The target was the bacterial ribosomal silencing factor RsfS: MTISSKTREITQVAAHAIIEKIGTDLIAIDLSDQLVLSEVFLIATGQNSAQVDSIADEVERKLQAIGEKPARREKGAEWILLDYSDLVVHIQSVELRKYYMLDRLWNDCPTIELDAVKEAALNGR

The starting binder was an antibody Fv, with its heavy chain (HC) and light chain (LC) each numbered sequentially: VH: QITLKESGPTLVKPTQTLTLTCTFSGFSLDTDGMAVSWIRQPPGKALEWLASILSSDYKYYNPSLKSRLTVTKDTSKNQVVLTMTNMDPVDTATYYCARIENAQIDYWGQGTLVTVSS VL: DIQMTQSPSSLSTSVGDRVTITCRASQDVFLWLAWYQQKPGKAPKLLIYDARRLQSGVASRFSGSGSGTDFTFTISSLQPEDVATYFCQQHFFTPVTFGQGTKLEIK

Structure prediction before any mutation:
């Protein structure tokens, strides 16, 4: 299985929203070979619960602007999950990122290059 | 090897406060991704998660019990302490402490039965 | 809270048979599901983590599959020492929740 062009597009839109709200440690994991419903799992870190909320709101706003609404939105104490079916966005506090170590679950999966991360690195002065 | 052991009173009267100590060895609670959890199992019933304390000292509590629970750690002694206030007979259970590595419980203590009765 | 529903609640079968136990989460827990074996009077033992991965030191006859809301635990060929209660556990959402368990017996 391969990631659809729509899923690639909404992943990049979500990543831009995250970077605009100063999210960190972004990683987009290609799940197309994992026999799961989602194609991409996008993970990012906010510094605290308030920034986690702000990042999630911006992701939702930008995706809604291109006609995408989440199938499911879940919130815990220091994380928010936005489920767009083929794309799942999971935003975590720094402390929760260390606790889950989500990269471990899929360390043998390919990652997707994120335009927003690449652009931020080039402009990181 | 990794071991955990629960210690504390086995009989508590209603309304009293329970204090349990988990003493562990074979790992350190100062490594990222490490945590210790408290879980209980009432006789014949499902396991119920109570609280976790992370290496960073962040604490997570079961929302239904949060007002009654306090978890603390002393990393120099390899100990985690659970305090549960206002005990009731329905709190009778075997209490376990367990190690978490990256959100996964992988090693459990032997458990200690705590009976709450008059 | 995420409810974990196991099926069946009990199972009696013969040595050498294939055993299948299912677990359903009330909401999508992705791959954050584990399977435990608990013998009477003993602490649970982790068998399968991340839905599909075998814990170190666990026999290869045990396996897990599934994702999202529907998960399956399999013993490919039942052995006498496998008599126990098996339960699933999700750790994606707080509070962490456990299935009620499946008691496995040998005929």
């Amino acid at each position: 299985m391969t990631i659809s062009s729509k899923t690639r597009e909404i992943t990049q839109v979500a990543a831009h929203a995250i970077i605009e709200k100063i999210g960190t440690d972004l990683i987009a994991i290609d799940l197309s070979d994992q026999l799961v419903l989602s194609e991409v799992f996008l993970i990012a870190t906010g510094q605290n619960s308030a920034q986690v909320d702000s990042i999630a709101d911006e992701v939702e706003r930008k995706l809604q602007a291109i006609g995408e609404k989440p199938a499911r939105r879940e919130k815990g104490a220091e994380w928010i999950l936005l489920d767009y079916s083929d794309l799942v966005v999971h935003i975590q506090s720094v402390e929760l990122r260390k606790y889950y170590m989500l990269d471990r679950l899929w360390n043998d999966c390919p990652t997707i290059e994120l335009d927003a991360v690449k652009e931020a690195a080039l402009n990181g002065r | 090897q990794i071991t955990l052991k629960e210690s504390g009173p086995t009989l508590v009267k209603p309304t009293q406060t329970l204090t349990l100590t988990c003493t562990f060895s074979g790992f350190s609670l100062d490594t990222d991704g490490m945590a210790v959890s408290w879980i209980r199992q009432p006789p014949g019933k499902a396991l119920e998660w109570l609280a976790s304390i992370l290496s960073s000292d962040y604490k997570y509590y079961n929302p239904s019990l949060k007002s009654r629970l306090t978890v603390t750690k002393d990393t120099s002694k390899n100990q985690v302490v659970l305090t549960m206030t206002n005990m009731d007979p329905v709190d009778t259970a075997t209490y376990y402490c367990a190690r978490i590595e990256n959100a996964q419980i992988d090693y459990w203590g032997q458990g200690t039965l705590v009976t709450v009765s008059s | 809270d995420i409810q974990m529903t196991q099926s069946p609640s009990s199972l009696s079968t013969s040595v050498g048979d294939r055993v299948t136990i299912t677990c359903r989460a009330s909401q999508d827990v992705f791959l954050w599901l584990a399977w435990y074996q608990q013998k009477p009077g003993k602490a649970p033992k982790l068998l399968i983590y991340d839905a599909r991965r075998l814990q170190s030191g666990v026999a290869s006859r045990f396996s897990g599959s599934g994702s999202g809301t529907d998960f399956t635990f399999t013993i490919s060929s039942l052995q006498p020492e496998d008599v126990a209660t098996y339960f699933c556990q999700q750790h994606f959402f707080t509070p962490v929740t456990f299935g009620q368990g499946t008691k496995l017996e040998i005929k």

All structures and binding effects described here were predicted by a model, and experiments might show something different.

## HC N102H

The mutation HC N102H, in CDR-H3, made the modelled interaction stronger. The asparagine had rested against target M101 and formed a hydrogen bond through its own backbone to target R104. Histidine packed against both of these residues and, in place of the earlier bond, hydrogen-bonded to the backbone of target K98. An imidazole ring offers a flat face for packing as well as nitrogens for hydrogen bonding, which probably suited a site where long side chains flank accessible backbone. This mutant became the parent, the design against which the next was judged.

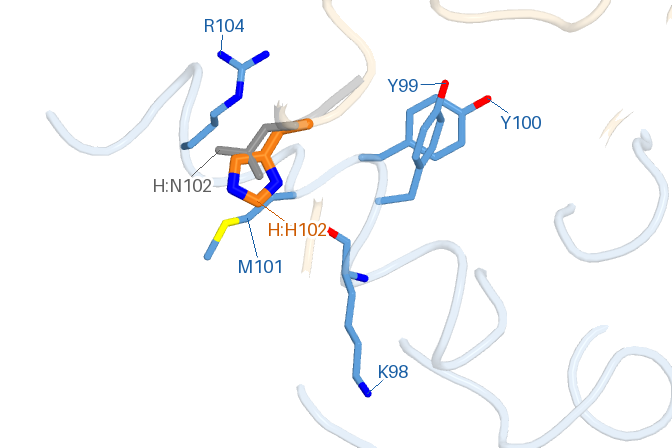
HC N102H, with the old side chain in gray, the new one in orange, and target K98, Y99, Y100, M101 and R104 in blue. Only one of the repeated predictions is pictured each time, with dashes for its possible hydrogen bonds; the description keeps to bonds found in a majority of the models.

## LC D28E

With LC D28E, in CDR-L1, predicted affinity was essentially unchanged. The aspartate had made a backbone hydrogen bond to target R72 while lying near the like charge of target D83. The longer glutamate bonded instead to the backbone of target L37, and elsewhere LC R53 gained a salt bridge to target D108. One set of polar contacts had apparently been traded for another of similar worth, and the parent was retained.

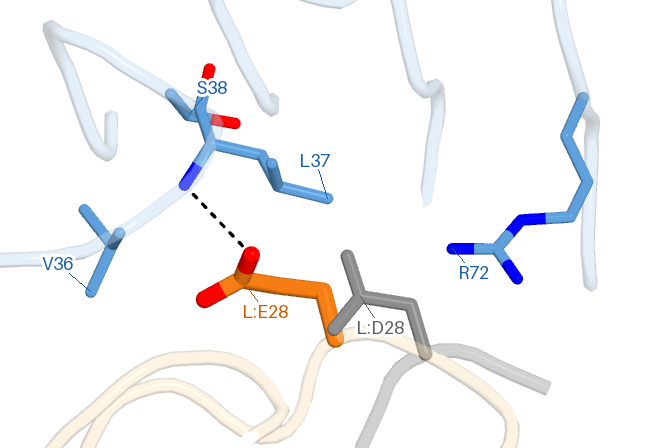
LC D28E beside target V36, L37, S38 and R72.

## HC Q104D

The CDR-H3 mutant HC Q104D came out far behind in the prediction. The glutamine had no consistent contact with the target, and the mutant could not be placed reliably, so the contacts do not explain the loss. A shorter, charged side chain may have disturbed the conformation of the loop next to HC A103, which met the target directly. The mutation was dropped.

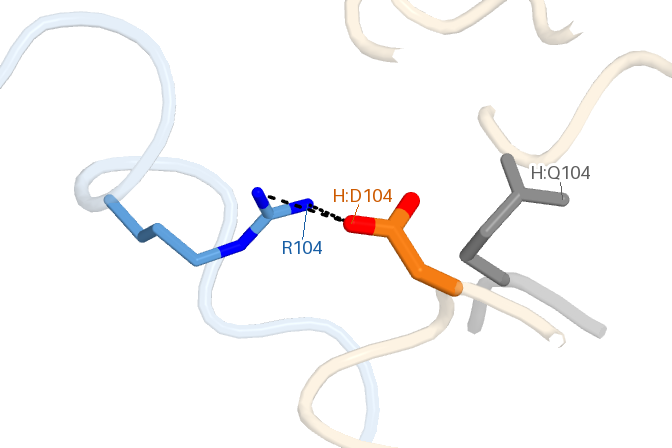
HC Q104D shown with target R104.

## HC I100V and LC W32M

Combining HC I100V in CDR-H3 with LC W32M in CDR-L1 gave higher predicted affinity. Valine lay against target Y99, as isoleucine had. The tryptophan had touched target F41, L102, L105 and W106, whereas methionine kept the leucines and added target Y100. LC F30 picked up contact with target W106. Hydrogen bonds were lost between LC D28 and target R72, LC R52 and target Q34, and LC R53 and the backbone of target L105.

A flexible methionine may have fitted this hydrophobic patch more easily than a rigid indole, but neither mutation was tested alone, so the gain belongs to the pair. Both were carried forward.

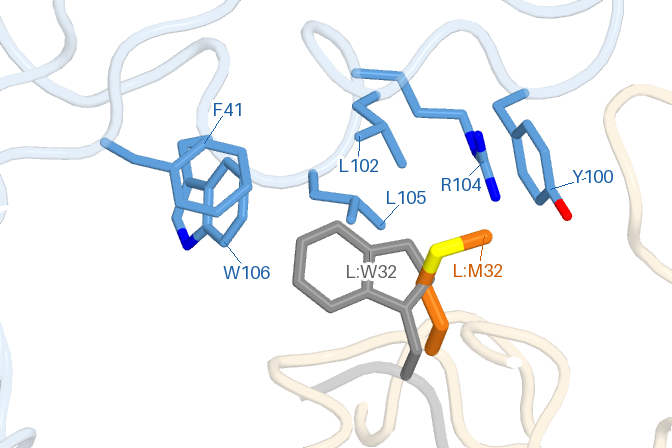
LC W32M among target F41, Y100, L102, L105 and W106.

## HC Y60P

The predicted effect of HC Y60P, in CDR-H2, was roughly neutral. Tyrosine had lain against target A77 and L96, while proline made no lasting contact, and the hydrogen bond from HC S56 to target E95 also disappeared. Meanwhile LC F92 gained packing against target F41 and L102. Either this compensated or the tyrosine had contributed little. The parent stayed as it was.

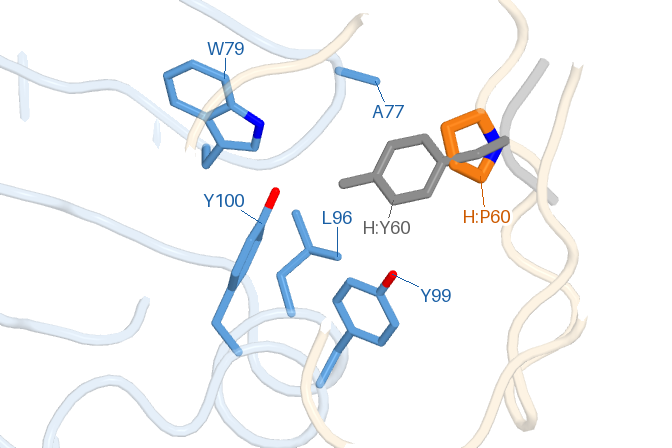
HC Y60P near target A77, W79, L96, Y99 and Y100.

## HC D32S and LC F30M

When HC D32S in CDR-H1 was paired with LC F30M in CDR-L1, the modelled interaction became much weaker. The aspartate had packed against target K98 and formed a salt bridge with it, but the neutral serine only grazed the lysine. The phenylalanine had spanned target F41, L81, V88 and W106, of which methionine retained only F41 and W106. The binder also shifted on the target. Losing a charge pair and covering less hydrophobic surface could each have been costly, and their shares cannot be separated. Neither mutation was kept.

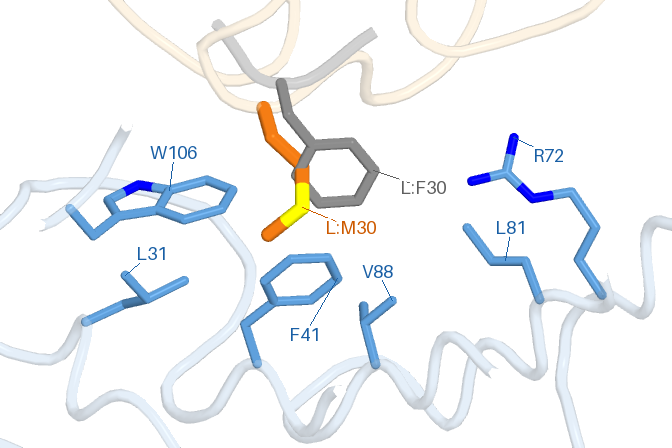
LC F30M with target F41, R72, L81, V88 and W106.

## HC H102G

HC H102G lowered predicted affinity. In this parent the histidine hydrogen-bonded to the backbone of target K98 and Y99, leaned on target M101, and bonded through its own backbone to target R104. Glycine merely brushed this stretch. HC Y58, HC Y60 and LC F92 gained some packing elsewhere, while HC S56 lost its packing against target E95 and HC Y60 left target A77. The rearrangement apparently did not repay the loss of a side chain that both packed and bonded, and the histidine was retained.

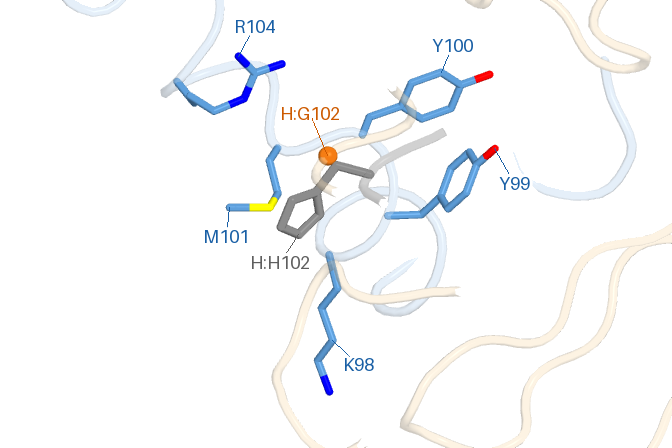
HC H102G against target K98, Y99, Y100, M101 and R104.

## LC Q27Y and LC R52H

The mutant carrying LC Q27Y in CDR-L1 and LC R52H in CDR-L2 came out about level with the parent in the prediction. Tyrosine replaced the glutamine's hydrogen bond to target R72 with packing against the same residue. LC R52 had only skimmed target L105, and histidine found no steady partner. LC F92 gained contact with target F41 and L102. Arginine can pair with either an amide or an aromatic ring, so the exchange at target R72 may have been an even one. The pair was not adopted.

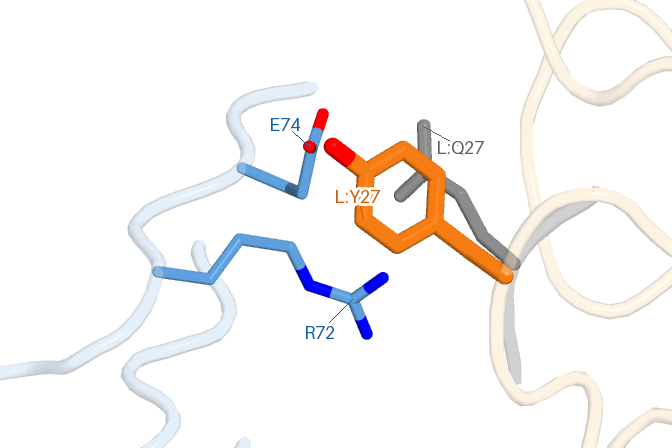
LC Q27Y next to target R72 and E74.

## HC G33R

HC G33R, in CDR-H1, had a strongly negative predicted effect. The glycine had been in marginal contact with target K98 and Y99, and no dependable arrangement of the mutant complex emerged, so any explanation is tentative. Arginine may have been too bulky for the space, or its charge may have been repelled by target K98. The parent was kept.

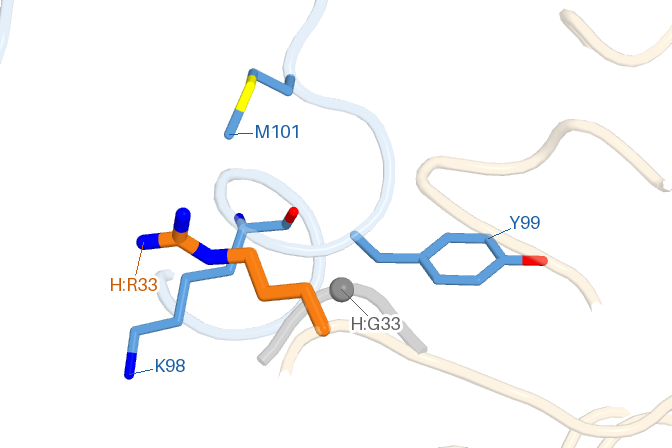
HC G33R, laid onto the parent's pose, with target K98, Y99 and M101.

## HC G33K

Predicted affinity was also far lower with HC G33K. The glycine's light touch on target K98 and Y99 again gave way to a complex that could not be modelled with confidence. Because lysine and arginine are both long and positive, these mutants did not distinguish crowding from repulsion, or either from a need for glycine's backbone freedom. Glycine remained in place.

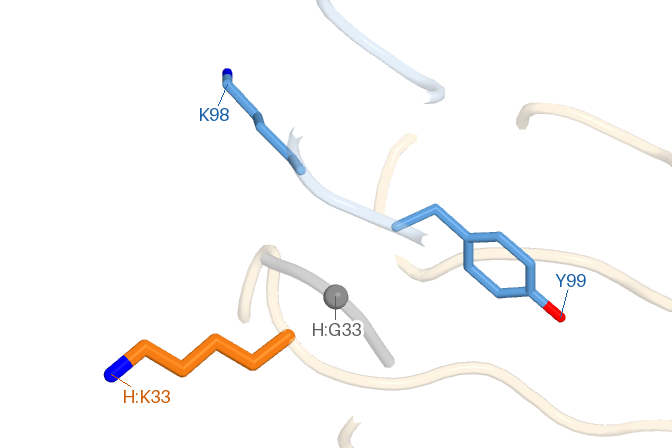
HC G33K, superimposed on the parent's pose, with target K98 and Y99.

## LC H91Y

The CDR-L3 mutant LC H91Y came out ahead in the prediction. Histidine and tyrosine alike made only glancing contact with target Y100 and R104, so the contacts leave the gain unexplained. The larger ring might have supported the neighboring loops from within the binder. This mutant became the parent.

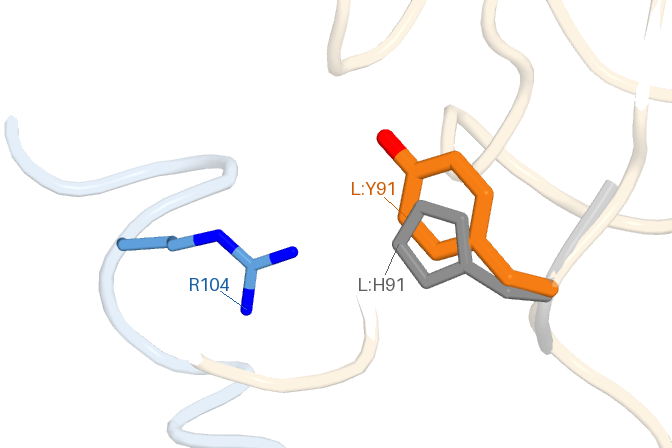
LC H91Y shown with target R104.

## HC H102G and HC I105L

Together, the CDR-H3 mutations HC H102G and HC I105L greatly weakened the modelled interaction. Glycine preserved the backbone hydrogen bond to target R104 but gave up the bonds to target K98 and Y99 and the packing against target M101. Neither isoleucine nor leucine at HC 105 engaged the target consistently. Contacts in CDR-H2 were reshuffled, with HC Y58 and HC Y60 leaving target A77 and gaining other partners.

The loss was larger than for HC H102G alone, which hints at an indirect cost from the leucine, although the parent had changed in between. Both mutations were discarded.

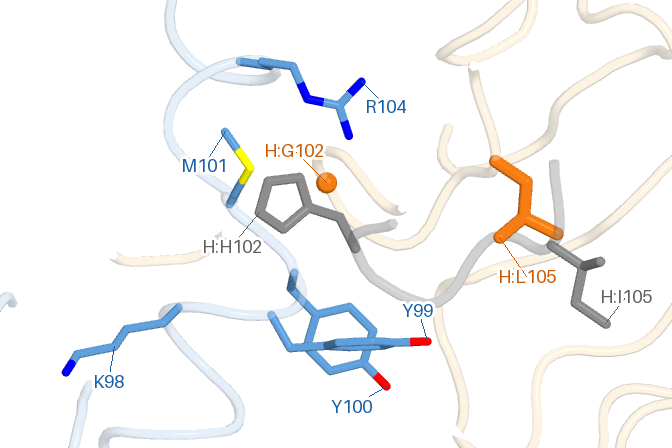
HC H102G and HC I105L with target K98, Y99, Y100, M101 and R104.

## LC F92T

For LC F92T, in CDR-L3, the predicted effect was negative. The phenylalanine had packed against target L81 and H90, while threonine reached neither and scarcely met target Y100. HC Y60 also lost contact with target A77. A small polar side chain was probably unable to cover the surface that the ring had buried, and the phenylalanine stayed.

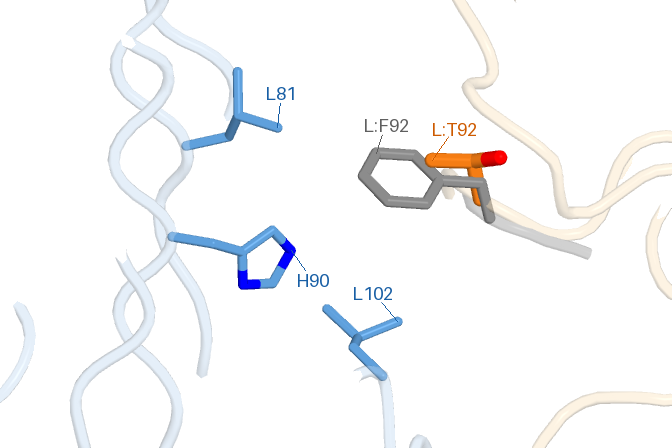
LC F92T beside target L81, H90 and L102.

## HC H102G and LC F30Y

The combination of HC H102G and LC F30Y fell behind the parent in the prediction. Glycine again kept only its backbone hydrogen bond to target R104. In this parent LC F30 touched target F41 and V88, and tyrosine extended the packing to target L81 and W106 while hydrogen-bonding to target R72. LC F92 also gained a backbone hydrogen bond to target Y100.

The setback resembled that of HC H102G alone, suggesting that the tyrosine was tolerated but that its added contacts could not replace the histidine's. The parent was unchanged.

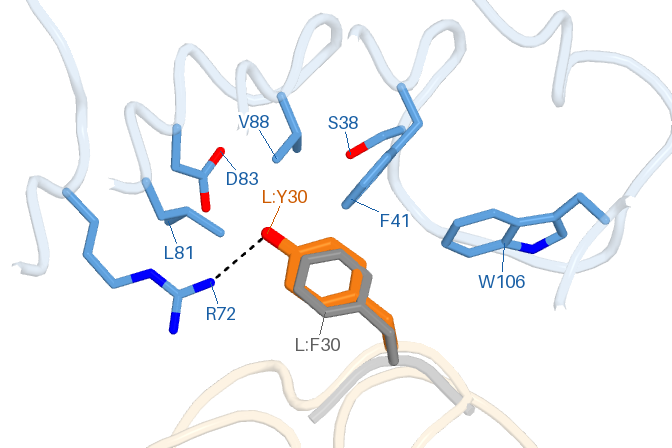
LC F30Y among target F41, R72, L81, V88 and W106.

## HC H102E and LC F93L

HC H102E, introduced with LC F93L in CDR-L3, gave much lower predicted affinity. Glutamate packed against target M101 and R104, kept the backbone hydrogen bond to that arginine and added a salt bridge to it, but the bonds to the backbone of target K98 and Y99 were gone. Leucine touched target E74 and W79, as phenylalanine had.

Unlike histidine, a carboxylate cannot donate a hydrogen bond to a backbone carbonyl, and leucine lacks a flat aromatic surface to set against tryptophan. Either change could have outweighed the salt bridge, and neither was kept.

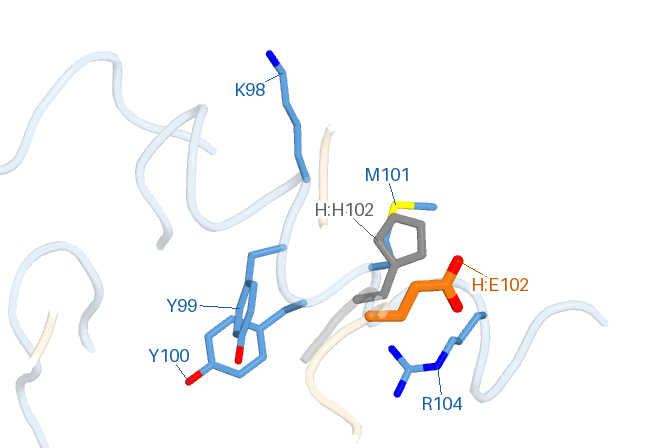
HC H102E against target K98, Y99, Y100, M101 and R104.

## The resulting design

The best design overall carried HC I100V, HC N102H, LC W32M and LC H91Y: VH: QITLKESGPTLVKPTQTLTLTCTFSGFSLDTDGMAVSWIRQPPGKALEWLASILSSDYKYYNPSLKSRLTVTKDTSKNQVVLTMTNMDPVDTATYYCARVEHAQIDYWGQGTLVTVSS VL: DIQMTQSPSSLSTSVGDRVTITCRASQDVFLMLAWYQQKPGKAPKLLIYDARRLQSGVASRFSGSGSGTDFTFTISSLQPEDVATYFCQQYFFTPVTFGQGTKLEIK

It came out far ahead of the starting binder in the prediction, and its interface was modelled with moderate confidence.

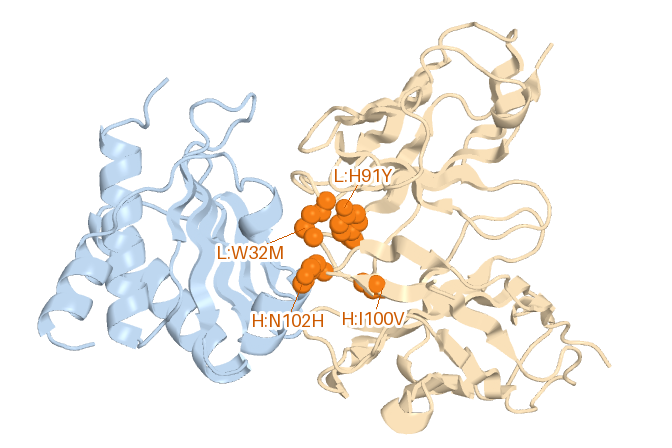
The whole final complex, with the target in pale blue, the binder in pale orange and the side chains that differ from the start as orange spheres.

## What the predictions favored

Along target K98 to R104, the predictions favored a binder that combined packing with hydrogen bonds to the target's backbone. Histidine at HC 102 did both and outperformed asparagine and glycine, while HC A103 paired backbone to backbone with target Y99. The aliphatic side chains of HC A35, HC L54 and HC V100 gathered around that tyrosine. Acidic residues met the positive charges on either side, HC D32 pairing with target K98 and LC D50 with target R104.

On the adjoining hydrophobic surface, the favored design placed aromatic rings at LC 30 against target F41 and V88, at LC 92 against target L81 and H90, and at LC 93 against target W79, although only LC 92 was tested alone. Methionine at LC 32 covered target Y100, L102 and L105 and was favored jointly with valine at HC 100. Tyrosine was preferred to histidine at LC 91 despite little direct contact. HC 60, LC 27, LC 28 and LC 52 accepted the substitutions tried without clear gain or loss.

The predictions argued against long, positive side chains in place of HC G33, aspartate at HC 104, a small polar residue at LC 92, and giving up the HC D32 salt bridge together with the LC F30 ring. They also disfavored every mutant that removed HC H102, even when new packing or a new salt bridge appeared in exchange.